Target: 30S ribosomal protein S9 from Archaea (possibly one domain of it): MAKKTGKDTISTGKKKTATARASFKEGKGEVRINSHPLEQWGSDYERGIIMEPLQIAQSYISNCDISVNVIGGGRMGQAVATRTAIARGIYKWSKNNEKLRQAFLEYDNKLLAGDSRLKEACKPGRSKARARRQKSYR
Starting binder, a nanobody (VHH) numbered sequentially along the chain: QVQLQESGGGLVQAGGSLRLSCVASGRTISNNTMVWFRQAPGKERKFVAAILLKIRFYAESVKGRFTISRDNAKNTVHLQMNSLKPEDTAVYYCHSYDLLEKEEYWGKGTQVTVSS

Folding the sequences together gives this model.
């Protein structure tokens, strides 16, 4: 039954002046940003950035609801801050699962660290072939 | 290992509807991102819709007309296609991927033809 009743996980992420705070609780796999469902937040491009940790960690968060409050910066900075908050929070939610940590780092080594580099914004969300190619070398 | 099988394609008049299904066998897909792609003759394969957990994404050209859904109990993903247009004519492919396990699967596709 409920193995972690009443436990909430909190995480944060920052990008330039944007600050995101994510909270995690038992639920049905819903994701909200500033009270809006992820499907309605931002552009397709910005949502793709936020989807990255979700795509990797689906098996860890299928019974988890994620709520993010993000303020400051521009839309892109908010998307990156939110991605970092979500990735960090999923890691904590998973009880610091090492397989998950390695998957996040392998995908993008800045995912947990609040990267400051220029991101080729659409690559991870649309070009899964690159991640696949790095694993299947033949 | 995992096999994806699409069904529900066919010939339909413009303005009509079709419901595509993609049934997975071999492993559960409840924790996978499921995607519909389509490919018209001579064109590159294009994104149509995706479902990740309970979050749904659509290409702009199909928003409001197509609805993706997932039935985890039947290990099946559906694409309800309403208000079909001749431009929707394509082979529709079901795609499943799990980035954590580094697994990716494609169906063989189902033809959808929309006549004017």
């Amino acid at each position: 039954m409920a193995k972690k009743t009443g436990k909430d996980t909190i995480s944060t992420g920052k990008k330039k002046t944007a600050t995101a705070r994510a909270s995690f609780k038992e639920g049905k796999g819903e994701v909200r940003i500033n009270s809006h469902p992820l499907e309605q937040w931002g552009s397709d491009y910005e949502r793709g950035i936020i989807m990255e940790p979700l795509q990797i960690a689906q098996s860890y968060i299928s019974n988890c609801d994620i709520s993010v409050n993000v303020i400051g910066g521009g839309r892109m900075g908010q998307a990156v801050a939110t991605r970092t908050a979500i990735a960090r929070g999923i890691y904590k939610w998973s009880k610091n699962n090492e397989k998950l940590r390695q998957a996040f780092l392998e995908y993008d080594n800045k995912l947990l660290a609040g990267d400051s580099r220029l991101k080729e914004a659409c690559k991870p969300g649309r070009s899964k072939a690159r991640a696949r190619r790095q694993k299947s070398y033949r | 290992q995992v096999q994806l099988q699409e069904s529900g394609g066919g010939l339909v008049q413009a303005g009509g509807s079709l419901r595509l299904s993609c049934v997975a066998s071999g492993r559960t897909i409840s924790n996978n991102t499921m995607v519909w792609f389509r490919q018209a003759p001579g064109k590159e394969r294009k994104f149509v819709a995706a479902i990740l957990l309970k979050i749904r994404f659509y290409a702009e050209s199909v928003k409001g007309r197509f609805t993706i859904s997932r039935d985890n109990a039947k290990n099946t993903v559906h694409l309800q296609m309403n208000s079909l247009k001749p431009e929707d004519t394509a082979v529709y492919y079901c795609h499943s991927y799990d980035l954590l396990e580094k697994e990716e699967y494609w169906g063989k596709g189902t033809q959808v033809t929309v006549s004017s």

Every structure and binding effect described here was computed; none was measured.

The first round made three changes to the starting nanobody: N32D in CDR1, F57L in CDR2 and Y97D in CDR3. The triple variant was predicted to bind with higher affinity, and it became the running best. Y97 had hydrogen-bonded to the target's Q55 and lain against Q55 and K128, whereas D97 had no steady contact. L57 kept the contact with M51 but gave up the one with R47, and residue 32 stayed at the edge of Q58. The binding pose also shifted, bringing the binder's K54 against G29. Added negative charge may suit this lysine- and arginine-rich target, but the three changes were never separated, so none can take the credit.

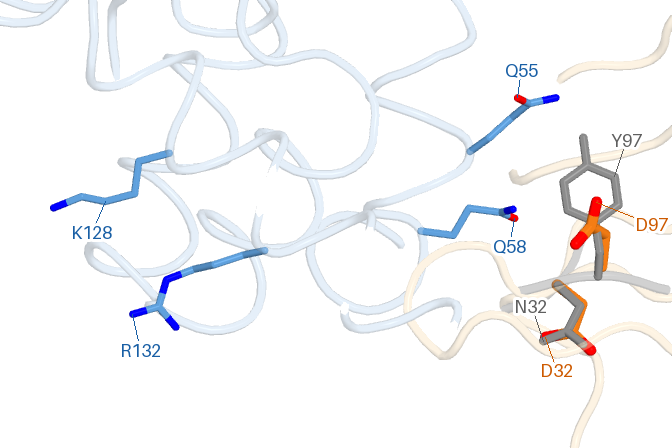
N32D/Y97D in close-up, with the old side chains gray, the new ones orange and the target's Q55, Q58, K128 and R132 blue. Only one of the repeated predictions is pictured each time, with dashes for its possible hydrogen bonds; only those that persist from model to model count as bonds in the text.

The next round changed R56N, also in CDR2. It ranked far lower, and the running best was kept. R56 had only grazed the target's E39, and with N56 the model gave no reliable placement of the binder, so there are no new contacts to compare. One plausible reason is charge: arginine is positive and suits an acidic neighbor, while asparagine is neutral.

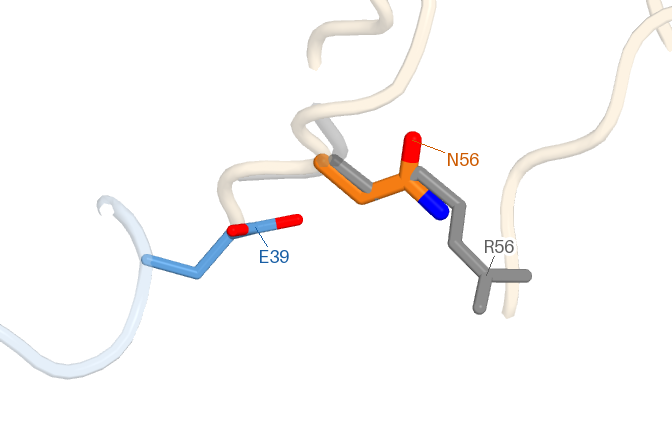
R56N near the target's E39, with the variant laid onto the earlier design's pose.

Then came L52R/I55V/E101Q, two changes in CDR2 and one in CDR3. This variant was expected to be a far weaker binder and was dropped. In the running best, L52 lay against M51, Q55 and Q58, I55 against V31 and E39, and E101 formed a salt bridge with K99. No trustworthy pose came back for the variant. Putting a charge at 52 and removing one at 101 both look unfavorable on paper, but the round can't say which change did the damage.

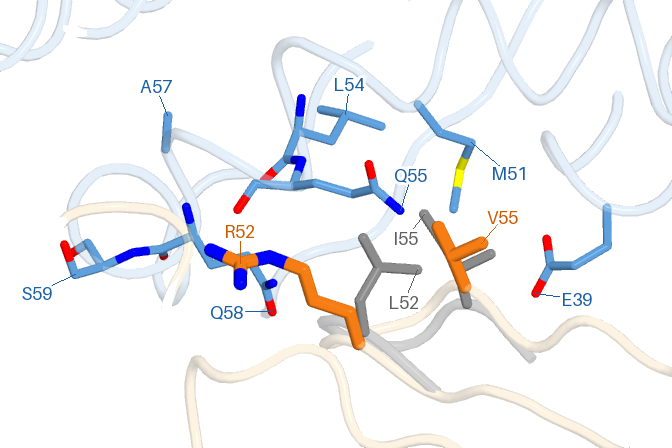
L52R/I55V, with the variant laid onto the earlier design's pose, near the target's M51, Q55, Q58 and E39.

L99Y, in CDR3, followed. Its predicted affinity was essentially unchanged, so the running best stayed in place. L99 sat against Q55 and I56 of the target. Y99 kept both contacts and added a hydrogen bond to Q55. The aromatic ring was evidently tolerated here, but the extra polar contact brought no predicted gain.

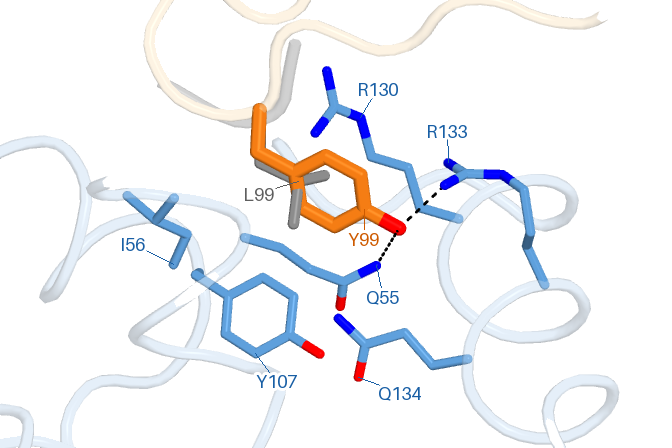
L99Y beside the target's Q55, I56 and Y107, with the old binder laid onto the new pose.

Three CDR1 residues changed together in N31Y/D32K/T33V. The variant ranked lower and was not carried forward. Y31 kept N31's contacts with Q58 and S59, and K32 now lay against Q58. V33 touched Q55 and hydrogen-bonded to Q58 through its backbone, where T33 had also made a hydrogen bond to Q58. Further away, K63 gained a salt bridge with D44, but L52 lost Q55, L53 lost Q58 and K54 lost G29. Those scattered losses in CDR2 may have outweighed the gains, though the individual effects can't be told apart.

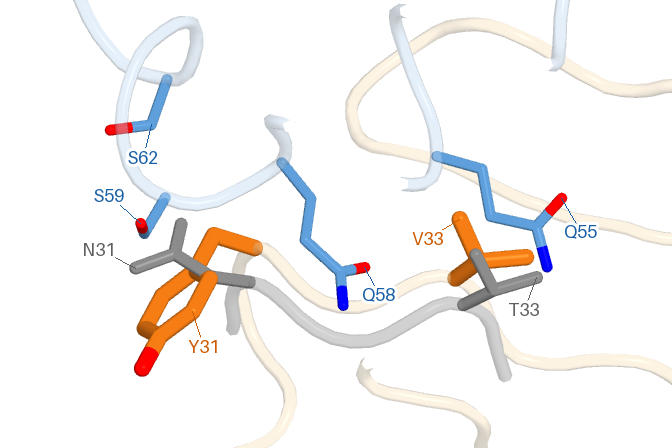
N31Y/T33V near the target's Q55, Q58, S59 and S62.

D32F tested position 32 alone. It was expected to reduce affinity greatly, so D32 stayed. The aspartate had scarcely met Q58; F32 hydrogen-bonded to it through its backbone, as T33 now did too. F47 also reached Y137, but N31 lost S59 and L53 lost Q58. Exchanging a small charged side chain for a bulky greasy one probably disturbed these neighbors.

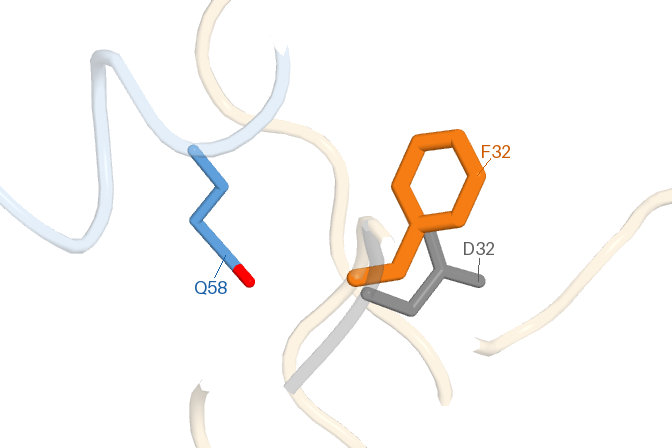
D32F near the target's Q58.

In CDR3, L100I swapped one greasy side chain for another of the same size. Predicted affinity was far lower, and the change was rejected. I100 kept all of L100's contacts, with I56, Y60 and K99, and added L100 of the target. Elsewhere F47 gained Y137 and E104 gained a salt bridge with R133. The contacts don't explain this drop.

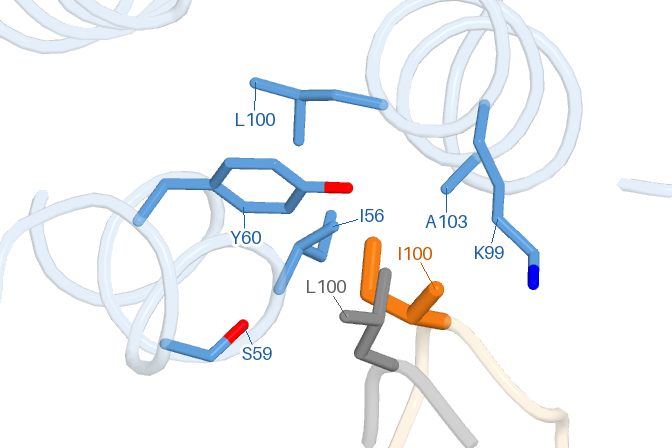
L100I among the target's I56, Y60, K99 and L100.

D32E/L52M/L100V spread its changes over all three loops. It ranked far lower, leaving the running best as it was. E32 gained a hydrogen bond to Q58. M52 held M51 and Q55 and added L54, but lost Q58. V100 kept I56 and K99 and exchanged Y60 for A103. N31, L53 and K54 lost S59, Q58 and G29 respectively. Valine is smaller than leucine and may fill its site less well, but the fall belongs to the combination.

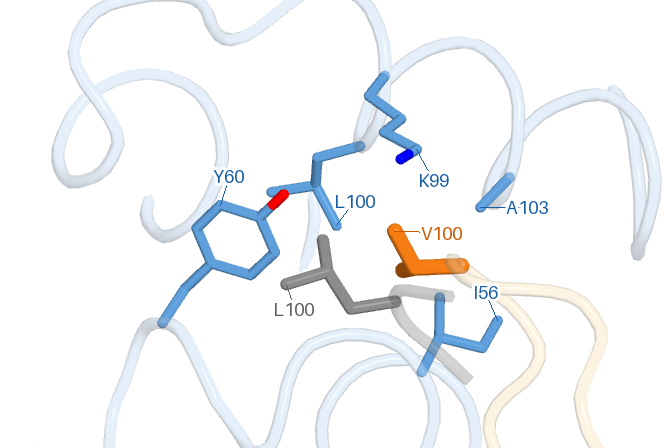
L100V near the target's I56, Y60, K99 and A103, with the old binder laid onto the new pose.

L99W returned to position 99. It was expected to enhance affinity, and W99 joined the running best. The tryptophan kept L99's contacts with Q55 and I56, added a hydrogen bond to Q55 and extended to Y107. T33 gained a hydrogen bond to Q55 and E104 a salt bridge with K135, while I55 let go of V31. The larger aromatic surface probably helps, since tyrosine, which did not reach Y107, had made no difference.

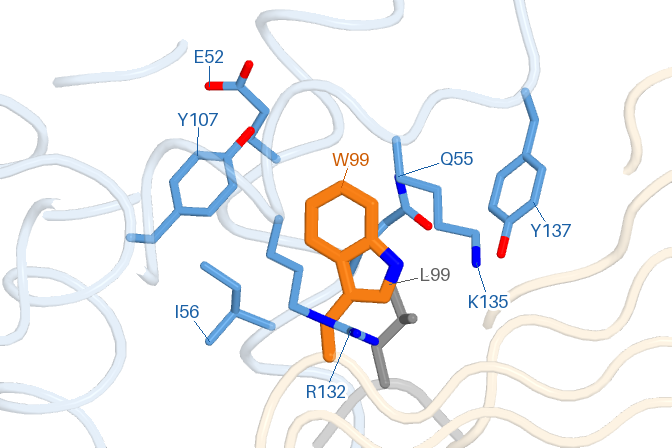
L99W beside the target's Q55, I56 and Y107.

With W99 in place, D32F was tried again. It ranked lower once more, and D32 was retained. This time F32 lay against Q58 and the pose shifted. T33 gained a backbone hydrogen bond to Q58 but lost its bond to Q55, while N31 lost S59 and L53 lost Q58. The ring's own contact apparently did not make up for the disturbance around it.

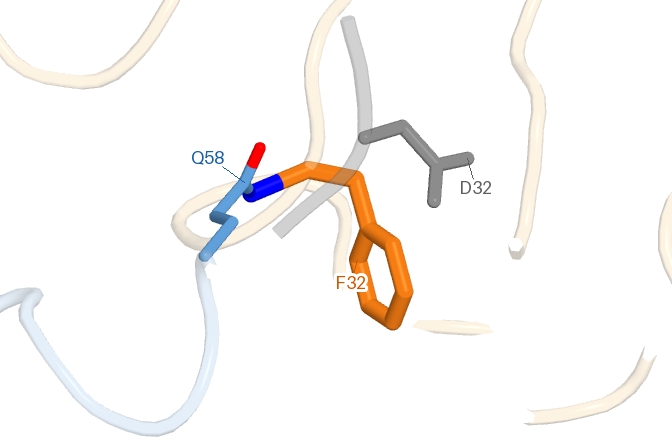
D32F near the target's Q58, in the background carrying W99.

V35E changed the last of the CDR1 positions examined here. The predicted affinity hardly moved, and V35 was kept. V35 had rested on the target's Y137; E35 gave that up and came only to the fringe of K135, while E104 lost its salt bridge with K135. Glutamate's negative charge near a lysine may have offset the lost greasy contact.

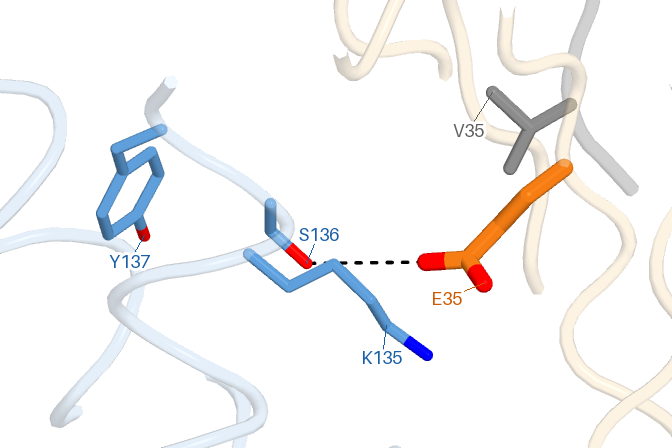
V35E near the target's K135, S136 and Y137.

N31W/H95Q/D98G combined one CDR1 change with two in CDR3. It was expected to be a much weaker binder and went no further. N31 had contacted Q58 and S59, H95 had just brushed Y137, and D98 had no steady contact. The variant's pose could not be predicted with confidence, so neither the cause nor the responsible change can be identified.

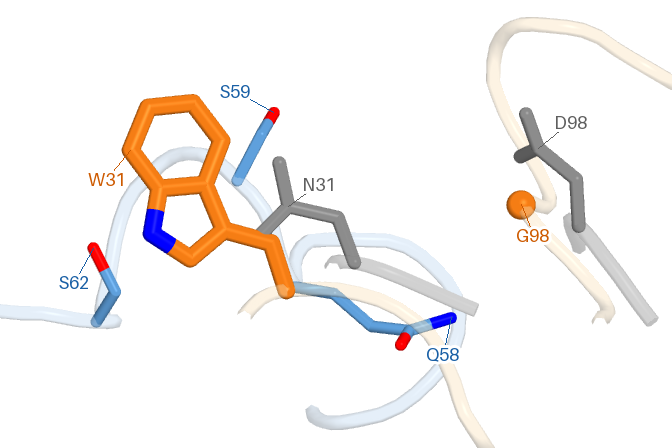
N31W/D98G near the target's Q58, S59 and S62.

L52F put an aromatic ring in the middle of CDR2. It ranked higher and became part of the running best. L52 had been touching M51 and Q55; F52 kept both and added Q58, while L57 gained Y137. The likely reason is size, as phenylalanine offers more greasy surface to the methionine and to the carbon portions of the glutamines.

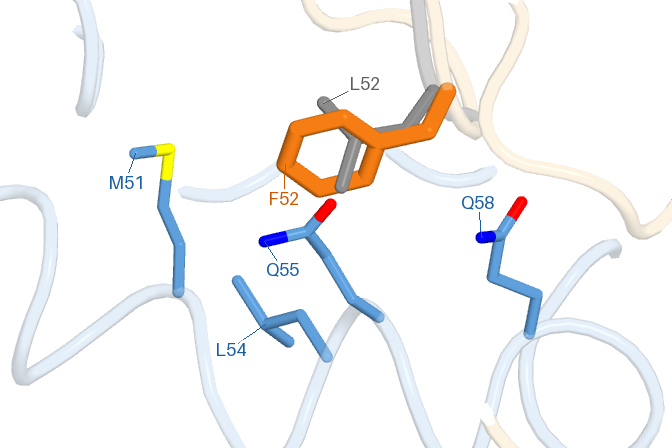
L52F over the target's M51, L54, Q55 and Q58.

D32F came round a third time, now alongside F52 and W99. The predicted affinity fell far below that of the running best, so D32 remained. F32 again touched Q58, N31 gained a hydrogen bond to S62, and F52 gained L54. Against that, N31 and L53 both lost Q58, and T33 lost its hydrogen bond to Q55. As before, the bulky ring seems to have cost more among its neighbors than it earned.

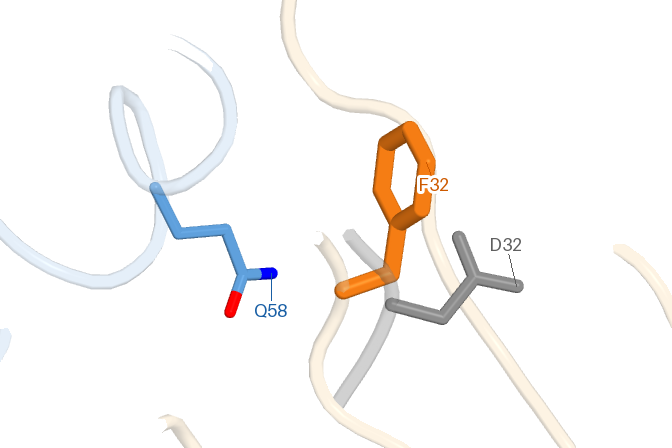
D32F near the target's Q58, in the background carrying F52 and W99.

L100K placed a positive charge at position 100. It was expected to reduce affinity, and L100 was kept. L100 had lain against Y60 and K99. K100 still touched Y60, with a hydrogen bond to it, and gained I56, but lost K99; E101's salt bridge with K99 disappeared as well. Repulsion between two lysines is a reasonable explanation.

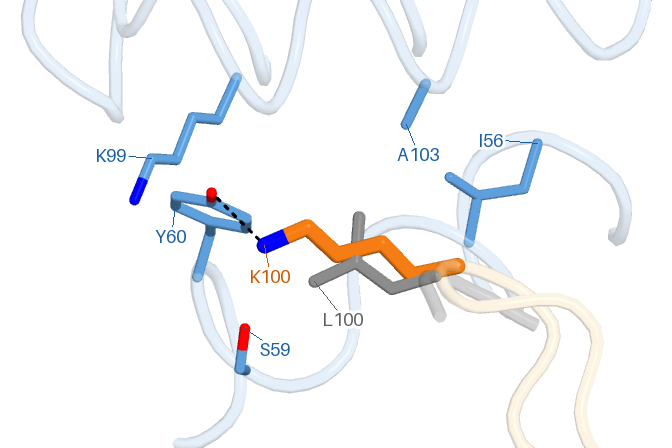
L100K near the target's I56, Y60 and K99.

A50D, in CDR2, gave a small side chain a negative charge. It ranked far lower and was discarded. D50 made a salt bridge with R133, but A50's contact with Y137 was gone and the pose shifted. N31 moved from Q58 and S59 to S62, and L53 lost Q58. The new salt bridge evidently did not pay for the rearrangement.

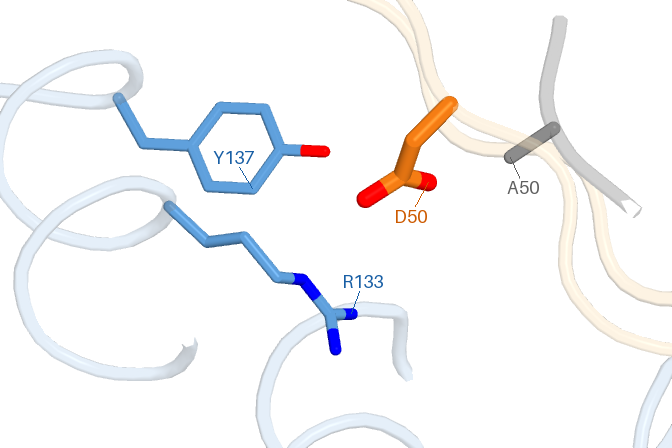
A50D near the target's R133 and Y137.

L57F restored the starting residue at position 57. It was predicted to be a far weaker binder, so L57 stayed. F57 kept M51 and Y137 and added D44 and G48, yet the pose shifted, N31 lost both Q58 and S59, and T33 lost its hydrogen bond to Q58. The larger ring may be too bulky for this spot, pushing CDR1 out of place.

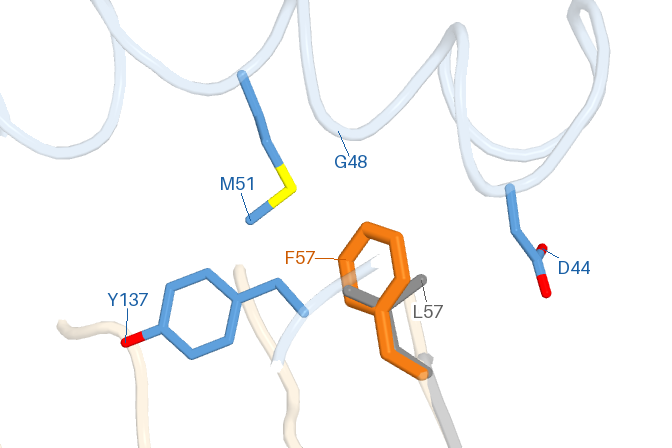
L57F near the target's D44, G48, M51 and Y137, with the old binder laid onto the new pose.

K54R exchanged one positive side chain for another in CDR2. The two were predicted to bind about equally well, and K54 was kept. Both residues rested on K28 and G29, and no other contact changed. With charge and contacts both preserved, a level result is unsurprising.

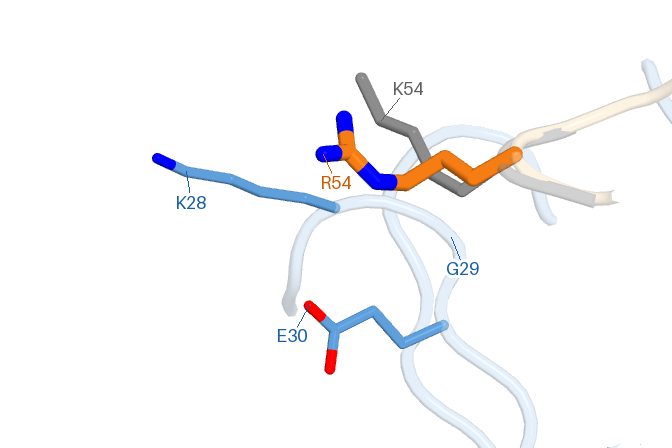
K54R near the target's K28, G29 and E30.

The overall best design is therefore the one carrying N32D, L52F, F57L, Y97D and L99W, and it ranked far above the starting nanobody: QVQLQESGGGLVQAGGSLRLSCVASGRTISNDTMVWFRQAPGKERKFVAAIFLKIRLYAESVKGRFTISRDNAKNTVHLQMNSLKPEDTAVYYCHSDDWLEKEEYWGKGTQVTVSS

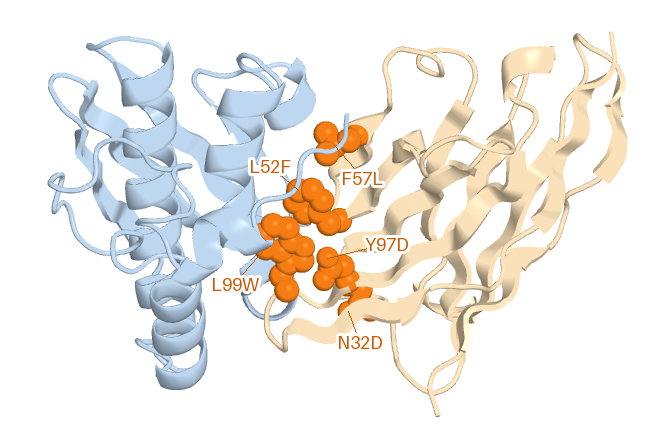
The whole final complex, with the target pale blue, the binder pale orange and the side chains that differ from the start shown as orange spheres.

Taken together, the predictions favor a binder that covers the target's helical stretch from M51 to Y60 with large greasy side chains. Position 99 rewarded tryptophan, which lies against Q55, I56, Y107 and K135 in the final model, and position 52 rewarded phenylalanine over M51, Q55 and Q58. Bigger is not better everywhere: leucine did better than phenylalanine at 57. At 100, leucine beat isoleucine and lysine when each was tested alone, and valine failed as part of a combination.

Around this core, the predictions favor charges that match the target's. In the final model D97 pairs with K135, E101 with K99 and K102 with E106, while K54, which arginine could replace, rests on K28 and G29. R56 is worth keeping near E39, although its contact is slight. Opposite charge alone is not enough, as the aspartate at 50 showed; a small neutral residue beside Y137 did better there.

CDR1 calls for restraint. Phenylalanine at 32 lost on all three backgrounds, so the small, acidic aspartate is the safer choice, while N31 and T33 keep useful contacts with Q55, Q58 and S59. Replacements at 31 and 33 were tried only in combinations, so the case against them is weaker. Position 35 appears more forgiving, as valine and glutamate came out level.